Target, a TfoX/Sxy family protein from Bacteroidota: MALNEKLMARVRELIAAEQYEAAEKKMFGGCCFMVNDKMCVCVRDSHIMVRLDPAGVDEALELPGASQMVMNGRTMTGYVYVDESALGTKKQLAWWVSRALAFNHLARSSKQKKK
Starting binder, a 94-residue minibinder: SEAERLMEEFERMIEELSRKIEEILSEIERTGKVDEKEAEKLLREISEFFNRYYAYKDEYGDEVKDEEFENAVMYFVLDVKEFKMRVAKARRAQ

Every structure and every outcome below is computed by a model, not measured at the bench.

## Step 1: positions 62, 82 and 86

Problem. The starting design is the current lead. On the binder, p.Asp62Thr falls in helix 2, while p.Glu82Phe and p.Arg86Glu fall in helix 3. What happens to the ranking?

Solution. It stays about the same, so the lead stands. Glu82 pairs with the target's Arg44 and touches its Phe28; Phe82 gives up the salt bridge but packs on the target's Met1, Phe28, Gly29 and Arg44. Arg86 packs on Met1 and Phe28, and Glu86 only grazes Met1. Position 62 touches nothing steadily. New packing by Phe82 probably offsets the lost charge pair.

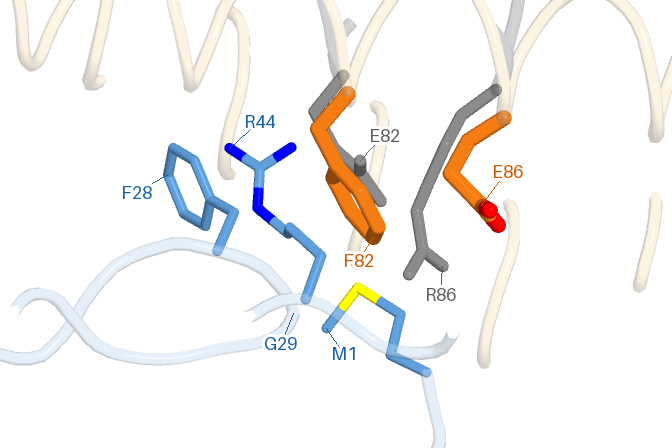
Close-up of p.Glu82Phe and p.Arg86Glu with the target's Met1, Phe28, Gly29 and Arg44; old side chains are gray, new ones orange and target residues blue. These views use one predicted model apiece and draw its polar contacts as dashes; the text goes by what most predictions agree on, which may be fewer bonds.

## Step 2: positions 25 and 63

Problem. The starting design now receives p.Leu25Val in helix 1 and p.Glu63Pro in helix 2. Does either matter?

Solution. Together they are predicted to be tolerated, with no real shift, and the lead is unchanged. Leu25 packs on the target's Phe28, and so does Val25. Position 63 has no steady target contact before or after. A smaller nonpolar side chain seems enough beside Phe28.

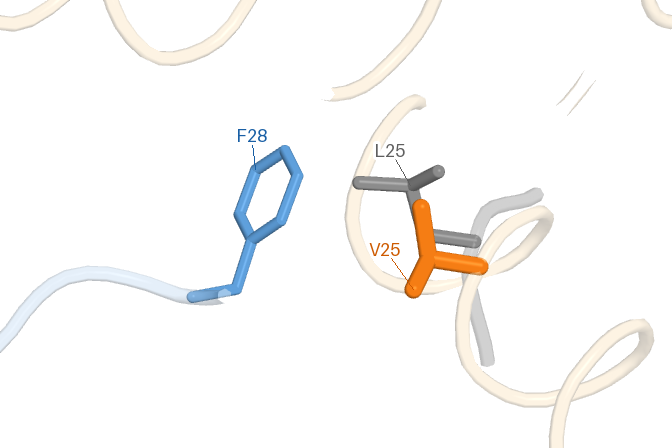
Close-up of p.Leu25Val beside the target's Phe28.

## Step 3: positions 54 and 78

Problem. Two contact residues change in the same lead: p.Tyr54Thr in helix 2 and p.Leu78Tyr in helix 3. Is the result more or less likely to bind?

Solution. Less likely, by the model; the changes are dropped. Tyr54 hydrogen-bonds to the backbone of the target's Met71 and packs on Asn72, Arg74 and Met76, whereas Thr54 reaches only Arg74. Tyr78 gains a hydrogen bond to the target's His47 but loses Met69. The small Thr54 probably covers too little surface, though the pair is not separated.

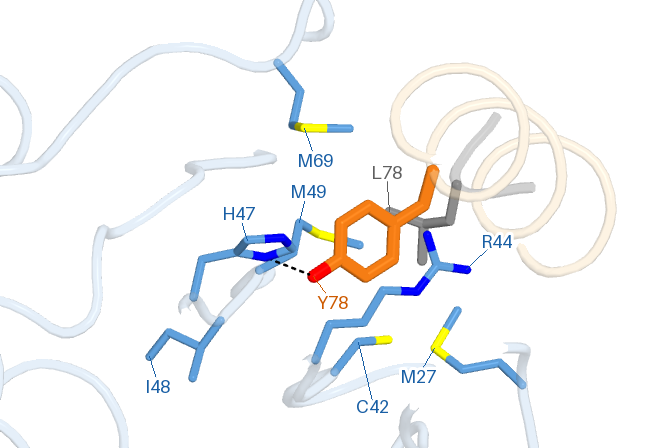
Close-up of p.Leu78Tyr with the target's Met27, Cys42, Arg44, His47, Ile48, Met49 and Met69.

## Step 4: positions 47, 63 and 74

Problem. The lead, still the starting design, takes p.Ser47Glu and p.Glu63Tyr in helix 2 and p.Met74Leu in helix 3. How does it fare?

Solution. It ranks far worse and is set aside. Ser47's hydrogen bond to the target's Asn72 disappears with Glu47, and the binder's Asn51 loses its own bond to Asn72. Leu74 keeps the target's Met39 and Tyr79 but not Met69 or Met76. Tyr63 touches nothing steadily. Losing the polar contacts at Asn72 is a likely part of the cost.

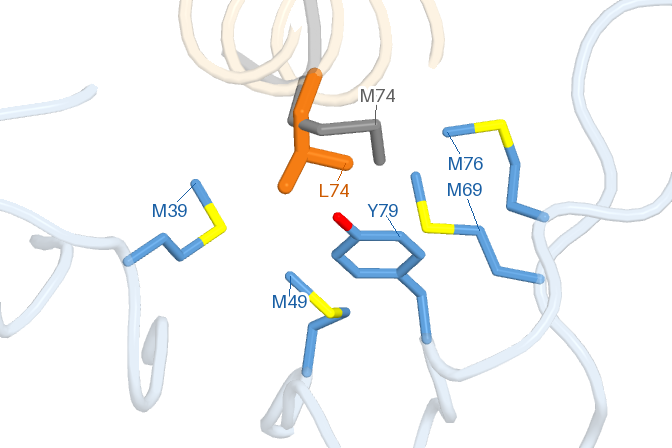
Close-up of p.Met74Leu with the target's Met39, Met49, Met69, Met76 and Tyr79.

## Step 5: positions 54 and 74

Problem. The starting design is changed by p.Tyr54Phe in helix 2 and p.Met74Val in helix 3. Which way does the prediction move?

Solution. The variant comes out ahead and becomes the current lead. Phe54 lacks the hydroxyl that bonded to the backbone of the target's Met71, yet its ring packs on Met71 and Arg74. Val74 holds Met39, Met69 and Tyr79 while giving up Met76. The contacts are, if anything, fewer, so they don't explain the gain, and neither change can be credited alone.

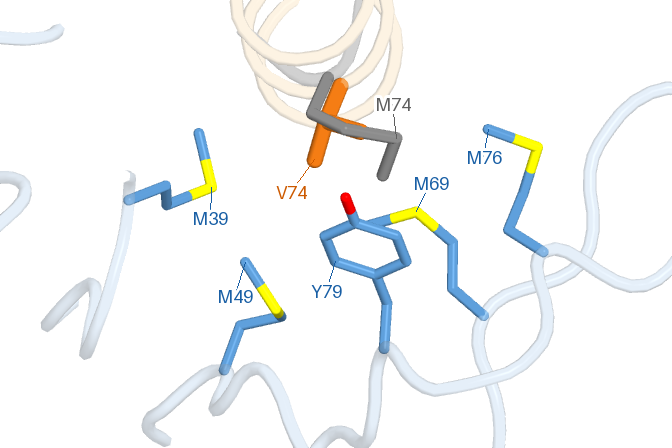
Close-up of p.Met74Val with the target's Met39, Met49, Met69, Met76 and Tyr79.

## Step 6: positions 29, 54 and 75

Problem. The new lead receives p.Glu29Val in helix 1, p.Phe54Tyr in helix 2, which reverses an earlier change, and p.Tyr75Pro in helix 3. What follows?

Solution. The modelled interaction gets much weaker, and the lead is kept. Val29 loses Glu29's hydrogen bond to the backbone of the target's Met1. Tyr54 regains its bond to the Met71 backbone. Tyr75 packs on Lys25, Cys32, Met34 and Met39; Pro75 retains only Cys32 and Met39. Proline fits poorly inside a helix, which may account for much of the drop.

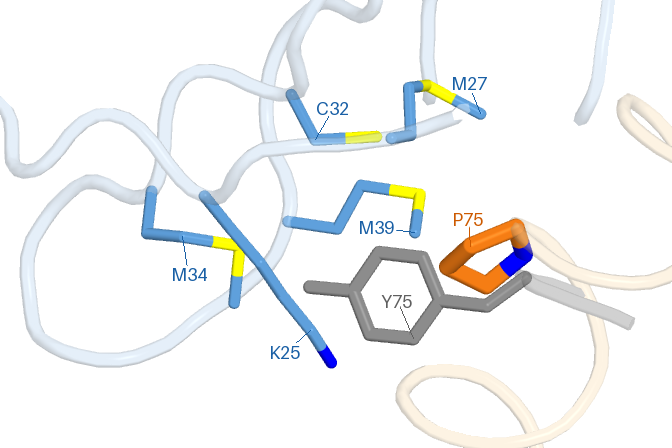
Close-up of p.Tyr75Pro with the target's Lys25, Met27, Cys32, Met34 and Met39.

## Step 7: positions 51 and 58

Problem. Both changes to the lead lie in helix 2: p.Asn51Ser and p.Asp58Phe. Can the interface absorb them?

Solution. Not well: the variant ranks worse and is not carried forward. Asn51 hydrogen-bonds to the target's Asn72, which Ser51 scarcely reaches. Asp58 forms a salt bridge with the target's Arg74, and Phe58 finds no steady partner. The likely reason is the loss of both polar links, with nothing in exchange.

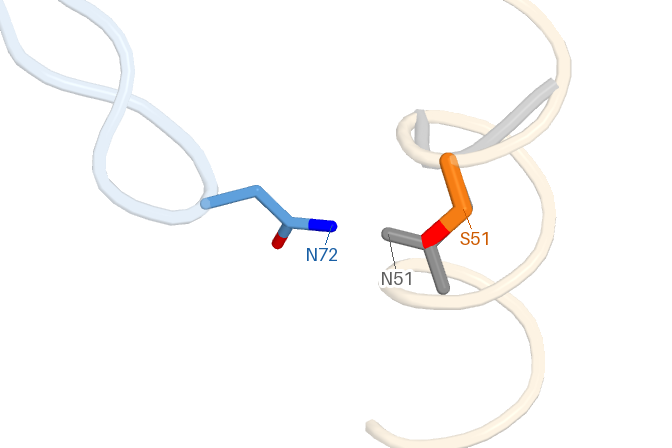
Close-up of p.Asn51Ser beside the target's Asn72.

## Step 8: positions 29, 67 and 82

Problem. Three acidic residues of the lead are replaced: p.Glu29Asn in helix 1, and p.Glu67Pro and p.Glu82Ala in helix 3. What is the effect?

Solution. The set is predicted to be damaging, so the lead stays. Asn29 leaves the target's Met1. Pro67 abandons both the packing on Lys38 and the salt bridge with Arg51. Ala82 trades its salt bridge with Arg44 for light packing on Phe28. Removing negative charge opposite the target's arginines probably hurts.

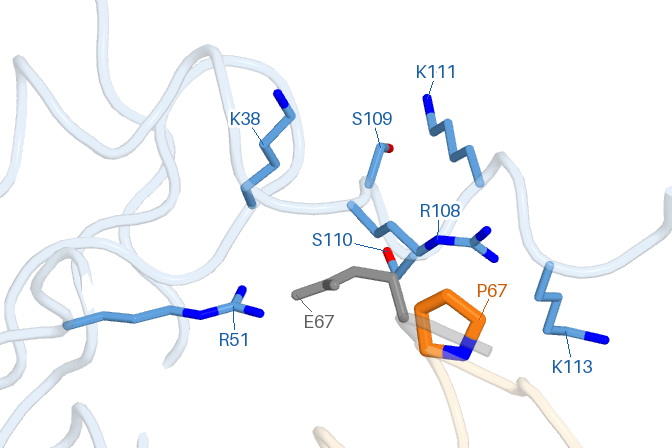
Close-up of p.Glu67Pro with the target's Lys38, Arg51, Arg108, Ser109, Ser110, Lys111 and Lys113.

## Step 9: positions 74, 75 and 86

Problem. Helix 3 of the lead takes p.Val74Phe, p.Tyr75Asp and p.Arg86Met. Does the interface hold?

Solution. It ranks far worse, and the lead survives. Before the changes, Val74 packs on the target's Met39, Met69 and Tyr79, Tyr75 on Lys25, Cys32, Met34 and Met39, and Arg86 on Phe28. Afterwards the model cannot settle on a reliable placement, so there are no new contacts to interpret. A charged Asp75 facing this largely nonpolar patch is one plausible cause.

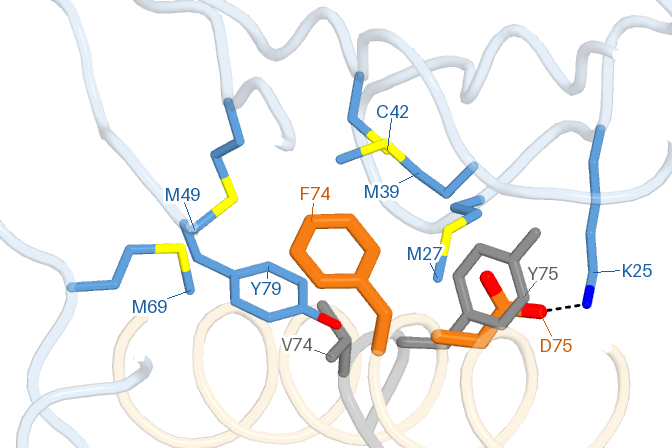
Close-up of p.Val74Phe and p.Tyr75Asp with the target's Lys25, Met27, Met39, Cys42, Met49, Met69 and Tyr79.

## Step 10: positions 25, 67 and 82

Problem. The lead is given p.Leu25Glu in helix 1, with p.Glu67Asn and p.Glu82Phe in helix 3. Better or worse?

Solution. Worse, in the prediction, and the changes go no further. Glu25 loses the target's Phe28. Asn67 still packs on Lys38 but has no charge to pair with Arg51. Phe82 packs on Phe28 and Arg44 without a salt bridge. Placing a charge where Leu25 met an aromatic ring likely contributes.

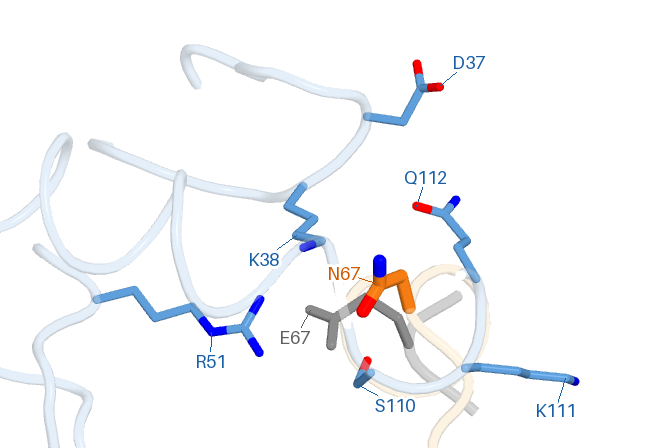
Close-up of p.Glu67Asn with the target's Asp37, Lys38, Arg51, Ser110, Lys111 and Gln112.

## Step 11: positions 47, 67 and 77

Problem. The lead now carries p.Ser47Leu in helix 2 and p.Glu67Ala and p.Val77Leu in helix 3. Where does it rank?

Solution. Far worse, so it is rejected. Ser47 bonds to the target's Asn72 through both side chain and backbone; Leu47 barely meets it. Ala67 loses Lys38 and Arg51. Leu77 packs on Met69, Met71 and Met76 exactly as Val77 does, so its contacts reveal no fault. The lost polar and charged partners are the likelier explanation.

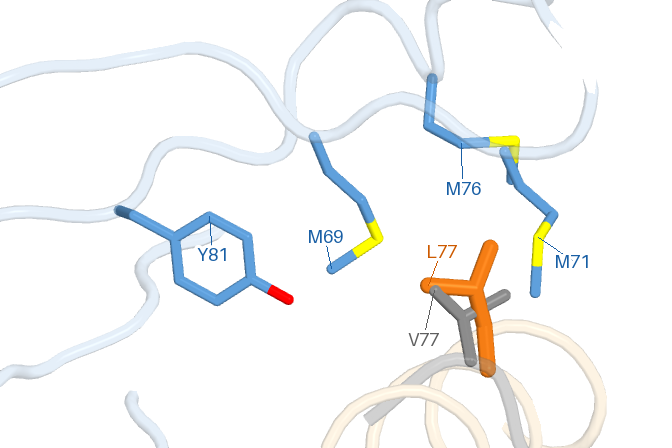
Close-up of p.Val77Leu with the target's Met69, Met71, Met76 and Tyr81.

## Step 12: positions 67, 70 and 78

Problem. Three helix 3 residues of the lead change: p.Glu67Arg, p.Glu70Asp and p.Leu78Ile. Can a reversed charge work here?

Solution. This combination is predicted to be strongly damaging; the lead remains. Arg67 finds a salt bridge with the target's Asp37 but sits near the like-charged Lys38. Asp70 loses Glu70's salt bridge with Arg51. Ile78 drops Met27, Met69, Tyr81 and a backbone hydrogen bond to Arg44. Repulsion at Lys38 may add to those losses.

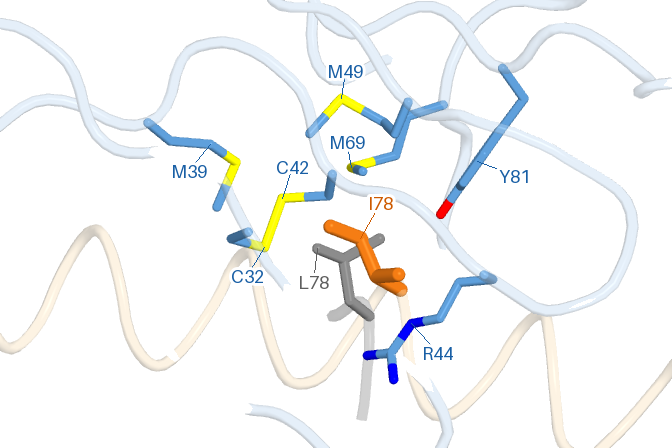
Close-up of p.Leu78Ile with the target's Cys32, Met39, Cys42, Arg44, Met49, Met69 and Tyr81.

## Step 13: positions 29, 67 and 73

Problem. The lead takes p.Glu29Leu in helix 1, and p.Glu67Phe and p.Val73Arg in helix 3. Will packing replace charge?

Solution. Apparently not: the variant falls far behind in the prediction, and the lead holds. Leu29 loses its hydrogen bond to the Met1 backbone. Phe67 packs on the target's Lys38 and Gln112 but cannot pair with Arg51. Position 73 only skims Met76 either way. A neutral ring is probably a poor substitute for Glu67's charge.

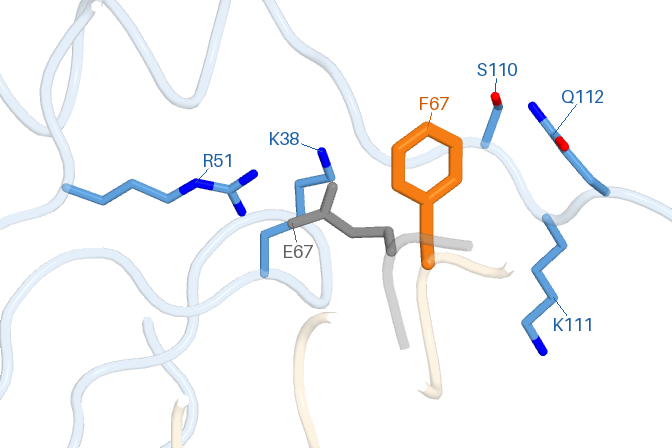
Close-up of p.Glu67Phe with the target's Lys38, Arg51, Ser110, Lys111 and Gln112.

## Step 14: positions 18, 80 and 81

Problem. The lead receives p.Ser18Thr in helix 1 and p.Val80Thr and p.Lys81Glu in helix 3. What do they do?

Solution. As a set they are predicted to be advantageous, and this variant becomes the current lead. Thr18 newly packs on the target's Phe28, joined by the binder's Ile21 and Glu22, and Asp79 now bonds to the Phe28 backbone. Thr80 keeps Met71. Glu81 adds a hydrogen bond to Tyr81, on which Lys81 only packed. Glu29 loses Met1, a loss the fuller contact at Phe28 probably outweighs.

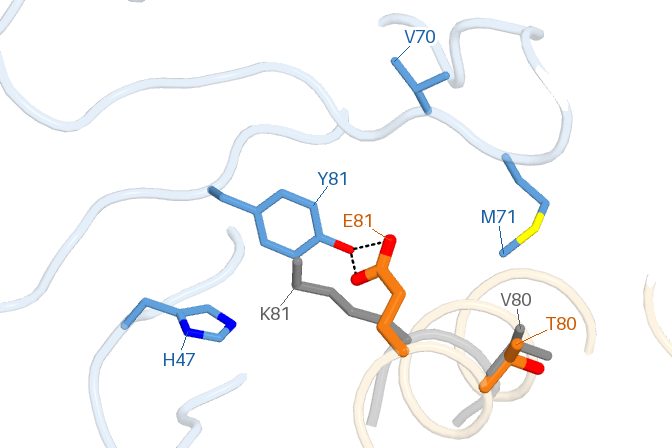
Close-up of p.Lys81Glu and p.Val80Thr with the target's His47, Val70, Met71 and Tyr81.

## Step 15: positions 75, 79 and 85

Problem. The updated lead is changed in helix 3 by p.Tyr75Ala, p.Asp79Asn and p.Met85Lys. Is trimming a large contact residue costly?

Solution. Not here: the variant ranks better and takes over as the current lead. Tyr75 packs on four target residues, while Ala75 just brushes Met27 and Met39. Asn79 keeps Asp79's contacts with Phe28, including the backbone hydrogen bond, and position 85 touches nothing steadily. The binder's Asn71 now packs on Met34, perhaps because the smaller Ala75 leaves room. That alone doesn't account for the gain.

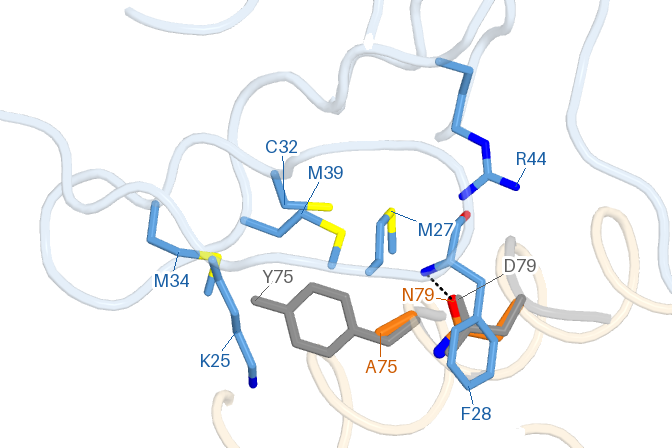
Close-up of p.Tyr75Ala and p.Asp79Asn with the target's Lys25, Met27, Phe28, Cys32, Met34, Met39 and Arg44.

## Step 16: positions 22, 51 and 76

Problem. The lead takes p.Glu22Lys in helix 1, p.Asn51Asp in helix 2 and p.Phe76Gln in helix 3. Does the ranking respond?

Solution. Hardly: it is level with the lead, which stays. Lys22 packs on the target's Phe28 as Glu22 does, Asp51 retains the hydrogen bond to Asn72, and position 76 has no steady contact. Preserved contacts probably explain the flat result.

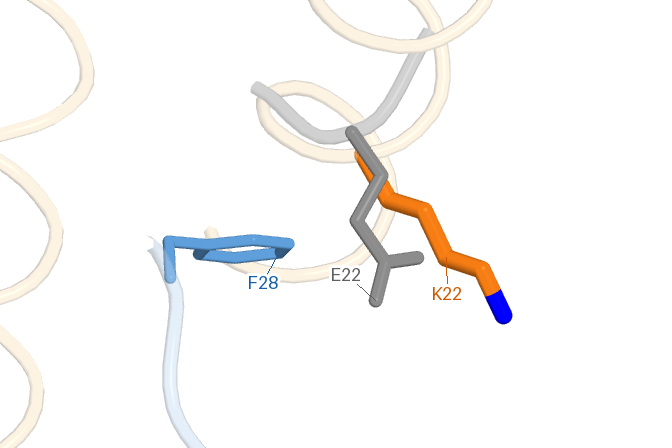
Close-up of p.Glu22Lys beside the target's Phe28.

## Step 17: positions 51, 66 and 74

Problem. The lead is given p.Asn51Leu in helix 2, p.Asp66Gln in the loop before helix 3, and p.Val74Leu in helix 3. What is the outcome?

Solution. It ranks far worse and is discarded. Leu51 loses the hydrogen bond to the target's Asn72. Gln66 gives up a faint touch on Ser110. Leu74 even adds Met49 to Val74's partners, but the binder's Glu70 loses its bond to Tyr79. A nonpolar Leu51 against polar Asn72 is a likely contributor.

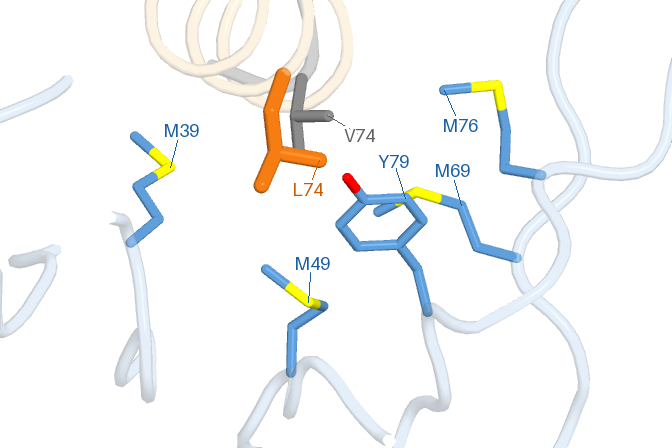
Close-up of p.Val74Leu with the target's Met39, Met49, Met69, Met76 and Tyr79.

## The design that stands

The best design is the lead from Step 15, predicted to be far better than the start: SEAERLMEEFERMIEELTRKIEEILSEIERTGKVDEKEAEKLLREISEFFNRYFAYKDEYGDEVKDEEFENAVVAFVLNTEEFKKRVAKARRAQ

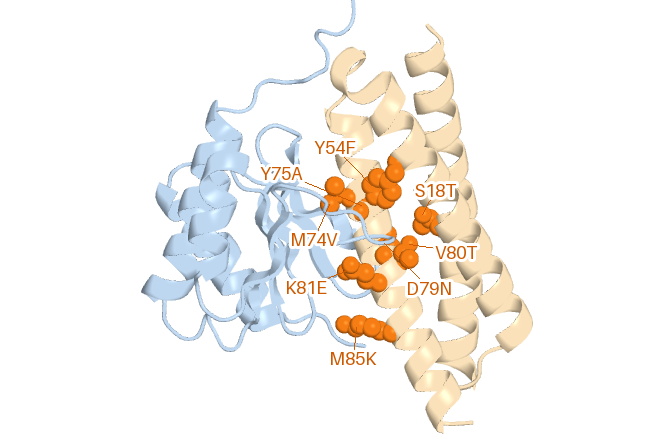
The whole final complex, with the target pale blue, the binder pale orange and the side chains that differ from the start shown as orange spheres.

## What this target wants from a binder

The predictions favor a polar residue at binder position 51, where Asn or Asp bonds to the target's Asn72; Ser and Leu both appear in losing sets. Ser47 serves the same residue, and sets with Glu or Leu there do badly. Nearby, Phe54 suits Met71 and Arg74, and Asp58 pairs with Arg74.

In helix 3, keep Glu67 for Lys38 and Arg51: Pro, Asn, Ala, Arg and Phe all arrive in losing combinations. Keep Leu78 against the methionine-rich surface, since sets with Tyr or Ile lose. Val is favored at 74, where Leu and Phe accompany large drops, and small Ala at 75, where Pro and Asp do likewise. Glu81 suits Tyr81.

Around Phe28, Leu or Val works at 25, position 22 accepts either charge, and Asn79 holds the backbone. Position 82 is less clear, as Phe is neutral in one set and part of a loss in another.

Avoid losing acidic partners for the target's arginines, or polar ones for Asn72. Most changes were made together, so these are leanings, not isolated effects.